Refining an antibody Fv against an HMA domain

A cysteine in a loop just ahead of a helix marks this site, the first of a closely spaced pair of the kind HMA domains typically use to hold metal. The target is an HMA domain-containing protein from Bifidobacteriaceae, and the binder is an antibody Fv. All structures and outcomes here are predictions, and none has been checked by experiment.

Target sequence: MNTATLKLDTLTCPSCMLKIEAAARNVPGVDQDTVHVSFANSKVTFRFDEDLTDAQTVAHAIEKVGYPVLSTRTAAQR

Starting design: VH: EVQLQQSGPELVKPGASVKMSCKASGYNITYFAMHWNKQSHGKSLEWIGYILAAKDLRGYNHKFKGKATLTVDKSSSTAYMDVRTLTSEDSAVYYCGREDPPPIDYWGQGTTLTVSS VL: DVLMTQTPLSLPVSLGDQASISCRSSQTLLGRSQNKSLEWYLQKPGQSPKLLIYKVSNRFSGVPDRFSGSGSGTDFTLKISRVEAEDLGVYYCFQRLKDQSTFGGGTKLEIK

Folding the sequences together gives this model.
Amino acid sequence: MNTATLKLDTLTCPSCMLKIEAAARNVPGVDQDTVHVSFANSKVTFRFDEDLTDAQTVAHAIEKVGYPVLSTRTAAQR
Amino acid sequence: EVQLQQSGPELVKPGASVKMSCKASGYNITYFAMHWNKQSHGKSLEWIGYILAAKDLRGYNHKFKGKATLTVDKSSSTAYMDVRTLTSEDSAVYYCGREDPPPIDYWGQGTTLTVSS
Amino acid sequence: DVLMTQTPLSLPVSLGDQASISCRSSQTLLGRSQNKSLEWYLQKPGQSPKLLIYKVSNRFSGVPDRFSGSGSGTDFTLKISRVEAEDLGVYYCFQRLKDQSTFGGGTKLEIK
């Protein structure tokens, strides 16, 4: 599995974290227990199976629920 | 439907503490941040803070850190605010409000706190 | 901390007038993609506040279209095209930037 970090536009509502988490967890290939949203840093981190999905697919899912993704970064699993 | 029912008026002495409640019905209190606001008589609203029970996450206005403490009892669907070391400046109406991302869409009726010797 | 300055503090009007209420922030409320969390609330006499506008310009469900919000950066405006008696009360702007939220000082809309 690889790790992804998504930088979001500034988060201003704490309850929005739960919508973002749900959107990421709903993407097949995302390791649901690893999805983390940092409110203070406006970032999402997660692990994913690169055979099933990629960071851009998860970013698209998050944008569809109303939260712009400004950048993505992936790293090989360590 | 969605209702926020706040506890009744409080008359307390300076130096004491008070714990006021906000009972939520019509939704699951766990997944929506609850905001608390203060309004002294004839004054503007002041934001106190929020609690998001699902994340055990709290944010406070710097003015109210150490003064107010926010908790949620999920089993009774009730949010609480504890205000300590009361002075006459704490006399106000206190409102709870549900955050349905992003705005605060439902407000409780308010709890009047009077701090008097 | 972000300061929110509302002007005027009191706005006397006649029914049917247009009203304009200003809210100015001490810091820009824009994100990189211009997502903003500026809201407007009305508190009628003896009532709890009620949501009117969120995200600068979006009317909440049931809010009449005579209410409109606009603005960007540090300057935000609420306009009422034709004031009705039910519009009287105190208007508050509210911002959320990072983990600190701030109400403006309020603008009382009242009859001349």
């Amino acid at each position: 599995m690889n790790t992804a970090t998504l930088k979001l536009d500034t988060l201003t509502c704490p309850s929005c974290m739960l919508k973002i988490e749900a959107a990421a967890r709903n993407v097949p290939g995302v390791d649901q227990d690893t999805v983390h949203v940092s409110f203070a840093n406006s970032k999402v981190t997660f692990r994913f199976d690169e055979d099933l999905t990629d960071a851009q697919t998860v970013a698209h899912a998050i944008e569809k629920v109303g939260y712009p993704v400004l950048s993505t970064r992936t790293a090989a699993q360590r | 439907e969605v209702q926020l029912q706040q506890s009744g008026p409080e008359l307390v002495k300076p130096g004491a503490s008070v714990k006021m409640s906000c009972k939520a019905s019509g939704y699951n209190i766990t997944y929506f941040a609850m905001h608390w606001n203060k309004q002294s008589h004839g004054k503007s609203l002041e934001w106190i803070g929020y609690i998001l029970a699902a994340k055990d996450l709290r944010g406070y206005n710097h003015k109210f850190k150490g003064k107010a403490t926010l908790t949620v009892d999920k089993s009774s669907s009730t949010a609480y605010m504890d205000v300590r070391t009361l002075t006459s400046e704490d006399s106000a109406v206190y409102y709870c409000g549900r955050e349905d991302p992003p705005p605060i869409d439902y407000w409780g009726q308010g709890t009047t706190l009077t701090v008097s010797s | 901390d972000v300061l929110m300055t509302q002007t005027p503090l009191s706005l006397p009007v006649s029914l049917g007038d247009q009203a304009s209420i200003s809210c100015r922030s001490s810091q820009t409320l824009l994100g990189r993609s211009q997502n903003k969390s500026l809201e407007w609330y009305l508190q009628k006499p003896g009532q709890s506040p009620k949501l009117l506008i969120y995200k600068v310009s979006n009317r909440f469900s049931g809010v009449p279209d005579r209410f409109s919000g606009s603005g960007s950066g540090t300057d935000f405006t609420l306009k009422i095209s034709r004031v009705e008696a039910e519009d009287l009360g105190v208007y508050y702007c509210f911002q959320r930037l990072k983990d600190q939220s701030t109400f403006g000082g309020g603008t009382k809309l009242e009859i001349k």

Numbering runs sequentially along each chain, with no antibody scheme. Binder residues are marked heavy or light, and the rest belong to the target. Each trial alters the parent, the best design so far.

At the start, heavy E99 and P101 in CDR-H3 meet the beginning of the target helix around C13 and S15. CDR-H2 lies along target P14, M17 and L18, while CDR-L1 reaches target D9 and L70.

Trial 1, light R32H+R96G, comes out behind the parent in the prediction. Light H32 makes a backbone hydrogen bond to target D9 but gives up the arginine's packing against L70. Light R96 rests on target T12 and C13, whereas glycine only grazes T12. Both substitutions remove a long side chain, and the lost packing may account for the decline.

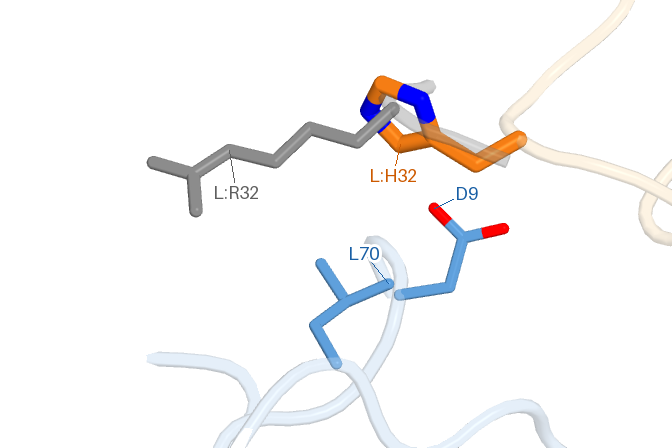
Light R32H near target D9 and L70, with the old side chain in gray, the new one in orange and target residues in blue. Only one of the repeated predictions is pictured each time, with dashes for its possible hydrogen bonds; the text counts only contacts that most of the models share.

Trial 2 makes heavy L52V and light Q34P, and it also falls behind in the prediction. Heavy V52 touches target P14 and L18 as the leucine does. Light P34 settles against target P68, where the glutamine merely brushes D9. These contacts do not explain the loss, though a shorter side chain or a stiffer loop could fit less well.

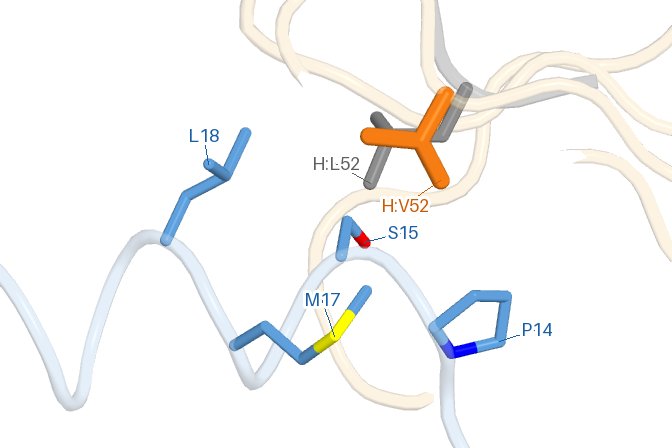
Heavy L52V beside target P14, S15, M17 and L18.

With heavy K55R and light G31W, trial 3 trails the parent in the prediction. Heavy R55 behaves like the lysine, lying on target M17 and L18 and forming a salt bridge with E21 while staying close to the positive R25. Light W31 gains packing and a hydrogen bond at target D9, but light S33 loses a hydrogen bond to that residue and light S37 leaves T12. The bulky indole may win its contacts at its neighbors' expense.

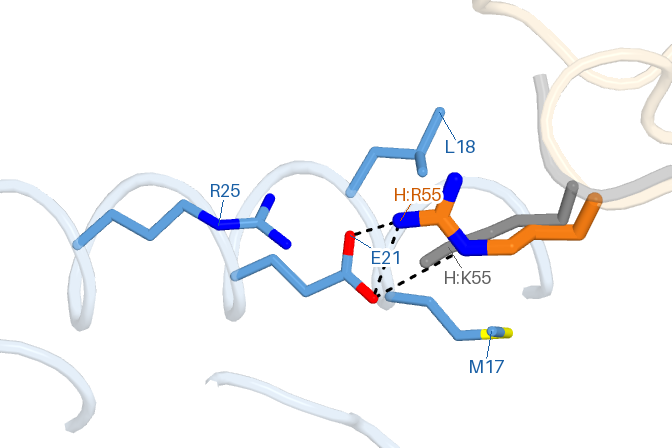
Heavy K55R with target M17, L18, E21 and R25.

Trial 4, light R32E+S33A, comes out ahead in the prediction. Light E32 keeps the packing on target L70 and adds a backbone hydrogen bond to D9, despite bringing like charges together. Light A33 retains its backbone bond to D9 and trades the serine's side-chain bond for packing on D9 and P68, while light S37 slips off target T12. A closer seating of the loop may outweigh the repulsion, though neither substitution can be credited alone. Both pass into the new parent.

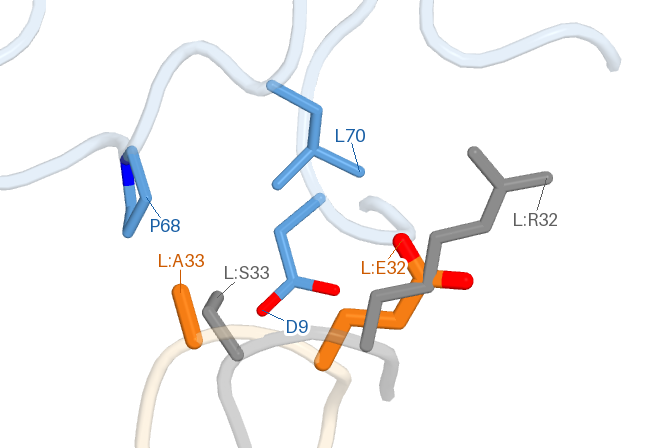
Light R32E+S33A against target D9, P68 and L70.

Trial 5 pairs heavy E99D with light A33T and lands far behind in the prediction. Heavy E99 lies against target C13, P14 and S15 and hydrogen bonds to both the backbone and side chain of S15. Aspartate, one methylene shorter, keeps only a backbone bond to S15. Heavy P101 also loses its packing on S15 and K19, and heavy K55 leaves M17. Light T33 hydrogen bonds to target D9 and shifts its packing to L70, and light R96 gains contact with T12. Lost reach at heavy 99 is a plausible cause, since the charge is unchanged.

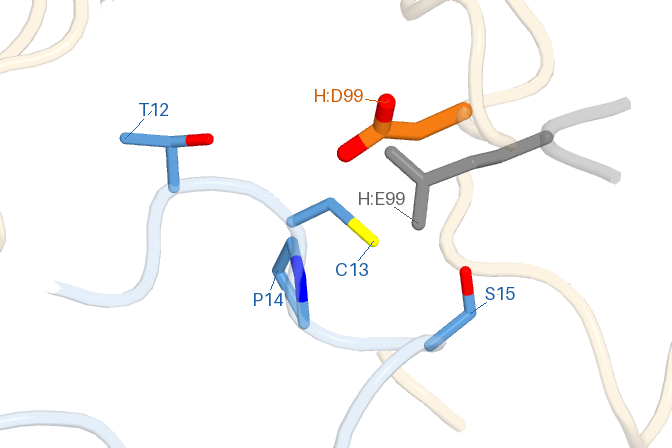
Heavy E99D near target T12, C13, P14 and S15.

In trial 6, heavy K55S+P101Y+P102I puts the design far behind in the prediction. Heavy S55 loses the lysine's salt bridge to target E21 and its packing on M17 and L18. Heavy Y101 still meets target S15, C16 and K19 but no longer C13, which heavy I102 only skims, like the proline before it. Light E32 and A33 lose contacts too, suggesting that shortening the lysine or replacing the rigid prolines unsettles the wider fit.

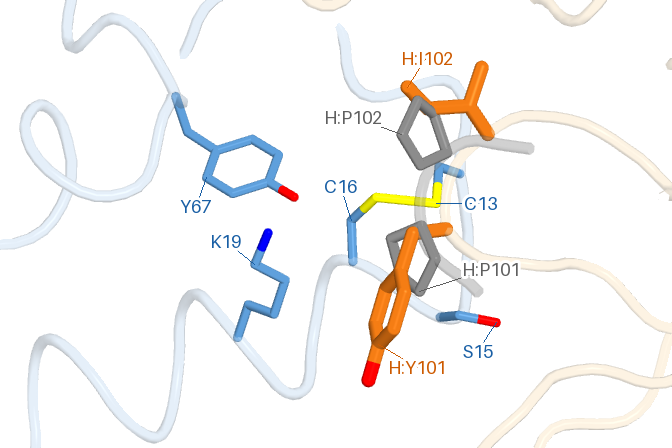
Heavy P101Y+P102I with target C13, S15, C16, K19 and Y67.

Trial 7 introduces heavy F32H and light G31S, and the prediction places it ahead. Heavy 32 hardly reaches target S15 with either ring. Light S31 hydrogen bonds to target D9, which the glycine scarcely touches, and light N35 gains a bond to D9 as well. A small hydroxyl suits a carboxylate and, unlike the earlier tryptophan, may fit without crowding the loop. Its effect is not isolated, and both substitutions are carried forward.

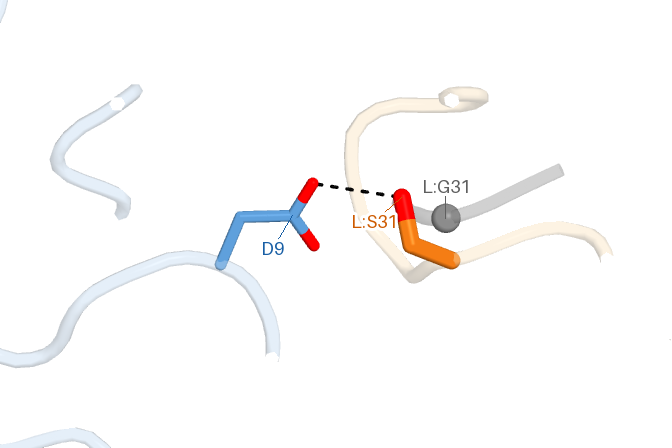
Light G31S next to target D9.

Heavy Y31R+A54Y+K55Y, trial 8, comes out ahead in the prediction. Heavy R31 and Y54 rest on target L18, as their predecessors do. Heavy Y55 gives up the salt bridge but lies across target M17, L18 and E21, hydrogen bonding to E21 and the backbone of M17. It also removes a positive charge from beside target R25. A neutral ring with a polar tip seems suited to this hydrophobic patch edged with mixed charges, although the other substitutions may contribute. All three join the parent.

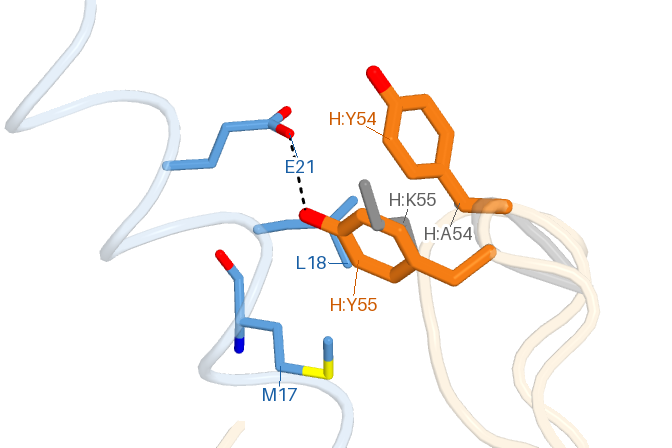
Heavy A54Y+K55Y beside target M17, L18 and E21.

Trial 9 combines heavy Y54A with light S31G+A33S and drops far behind in the prediction. All three restore starting residues. Heavy A54 still touches target L18, but heavy L52 loses that contact and heavy Y55 loses its bond to the M17 backbone. Light G31 forfeits the hydrogen bond to target D9, light S33 exchanges packing on D9 and P68 for a backbone bond to D9, and light E32 leaves L70. The replaced residues may therefore help position their neighbors.

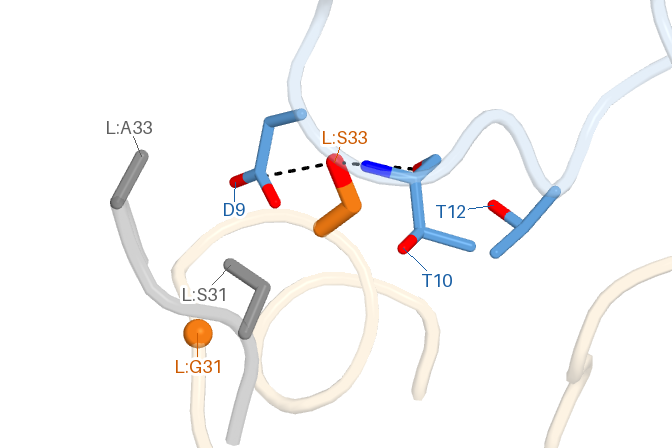
Light S31G+A33S near target D9, T10 and T12, with the old binder laid onto the new pose.

Trial 10, heavy E99H with light K98L, comes out far behind in the prediction. Heavy H99 keeps contact with target C13 and a backbone bond to S15, but lacks the glutamate's packing on S15 and its bond to the hydroxyl. Light 98 moves from target T10 to F39, and light Q34 takes up T10. Heavy P102 loses C13, and light E32 loses D9 and L70. Histidine probably cannot replace a carboxylate at the start of a helix, where exposed backbone amides favor a negative partner.

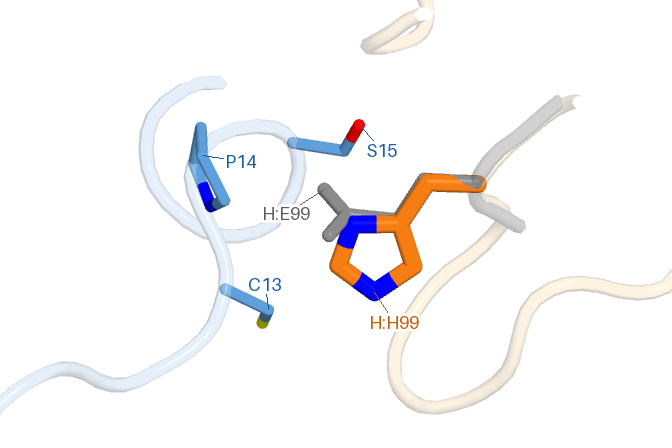
Heavy E99H with target C13, P14 and S15.

Trial 11 brings together heavy H32L+E99Y and light E32I, and the prediction leaves it far behind. Heavy L32 is as marginal to target S15 as the histidine. Heavy Y99 only brushes S15, losing the glutamate's hydrogen bonds and packing. Light I32 keeps the backbone bond to target D9 but leaves L70. Heavy P102 and light A33 also shed packing, and a new contact between light D99 and target F39 evidently does not compensate.

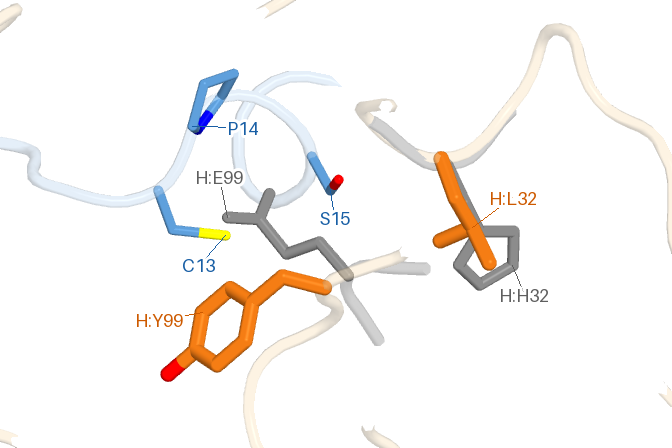
Heavy H32L+E99Y near target C13, P14 and S15.

In trial 12, heavy E99Y and light A33T fall far behind the parent in the prediction. Light T33 preserves the alanine's packing on target D9 and P68 and adds hydrogen bonds to D9. Heavy Y99, however, finds no lasting contact, while heavy P101 comes off S15 and heavy P102 off C13. Because the threonine looks locally favorable, losing the glutamate is the likelier cause.

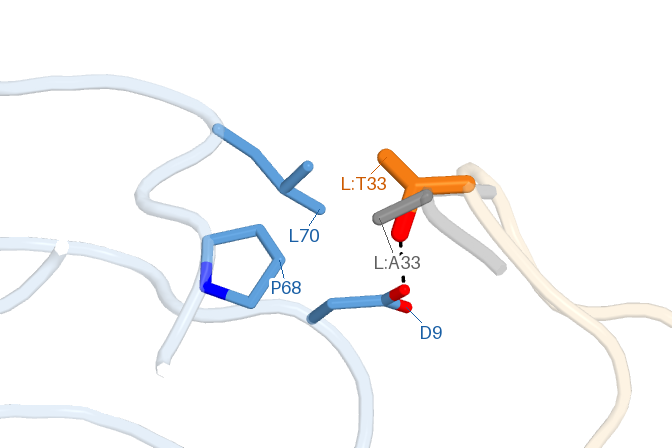
Light A33T beside target D9, P68 and L70.

Light S31G+R96M, trial 13, ends up far behind in the prediction. Glycine again removes the hydrogen bond from light 31 to target D9. Light M96 leans on target C13 instead of the arginine's partner T12, and heavy P102 loses its contact with C13. Either the missing hydroxyl or the rearrangement around the cysteine could be responsible.

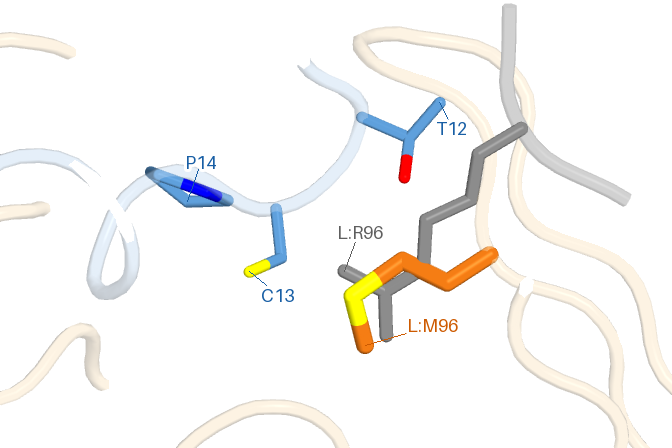
Light R96M with target T12, C13 and P14.

Trial 14, light Q34G+S37D, comes out about level with the parent in the prediction. Light 34 has no stable contact as either glutamine or glycine. Light D37 keeps the serine's hydrogen bond to target T12 and adds some packing there. With that bond preserved, the interface seems to tolerate both changes, but the parent stays as it is.

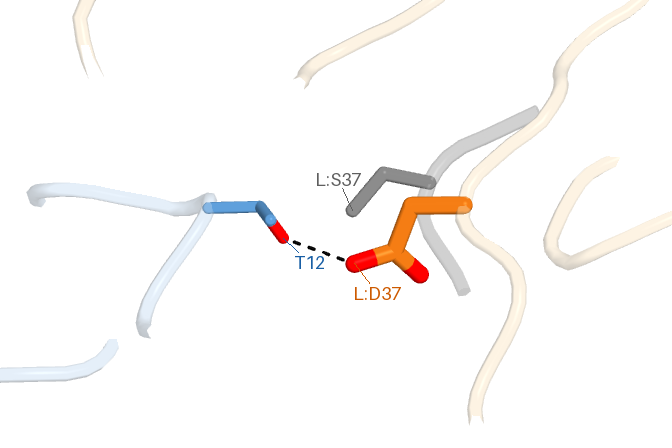
Light S37D next to target T12.

Trial 15 makes heavy Y50L+Y55F, which the prediction puts far behind. Heavy L50 still rests on target P14. Heavy F55 keeps the packing on target M17, L18 and E21 but, lacking a hydroxyl, loses the hydrogen bonds to E21 and the M17 backbone. Nearby, heavy L57 shifts from M17 to P14 and heavy Y54 picks up E21. The result suggests that the hydroxyl matters, though losing the ring at heavy 50 may also cost something.

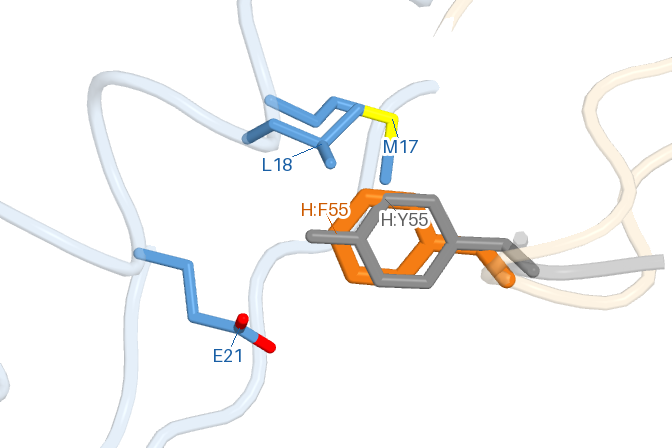
Heavy Y55F against target M17, L18 and E21.

The best design overall is the one from trial 8, which comes out far ahead of the start in the prediction and has a confidently modelled interface. It carries heavy Y31R+F32H+A54Y+K55Y and light G31S+R32E+S33A.

Final design: VH: EVQLQQSGPELVKPGASVKMSCKASGYNITRHAMHWNKQSHGKSLEWIGYILAYYDLRGYNHKFKGKATLTVDKSSSTAYMDVRTLTSEDSAVYYCGREDPPPIDYWGQGTTLTVSS VL: DVLMTQTPLSLPVSLGDQASISCRSSQTLLSEAQNKSLEWYLQKPGQSPKLLIYKVSNRFSGVPDRFSGSGSGTDFTLKISRVEAEDLGVYYCFQRLKDQSTFGGGTKLEIK

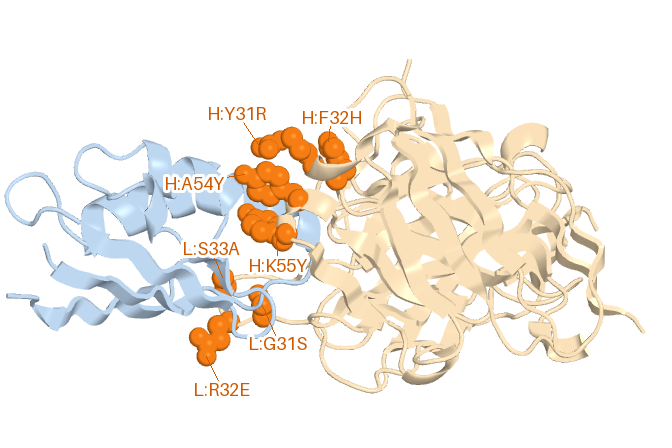
The whole final complex, with the target in pale blue, the binder in pale orange and side chains that differ from the start as orange spheres.

Against this target, the predictions favor a glutamate at heavy 99, long enough to bond with both the backbone and hydroxyl of target S15, with heavy P101 and P102 packed around C13. Every design with aspartate, histidine or tyrosine at heavy 99 falls far behind, although each also carries other substitutions. Along the helix, they favor nonpolar cover for target P14, M17 and L18 from heavy Y50, L52, Y54 and L57, together with a tyrosine at heavy 55 that both packs and hydrogen bonds at M17 and E21.

On the light chain, the predictions favor small residues around target D9, with serine at light 31 for a hydrogen bond and alanine at light 33 for packing. Light E32 reaches target L70, while light R96 and a small polar residue at light 37 hold T12. Judging from the combined substitutions, the changes to avoid are a bulky residue or a return to glycine at light 31, replacement of light R96 or the CDR-H3 prolines, and loss of the hydroxyl at heavy 55 or the glutamate at heavy 99.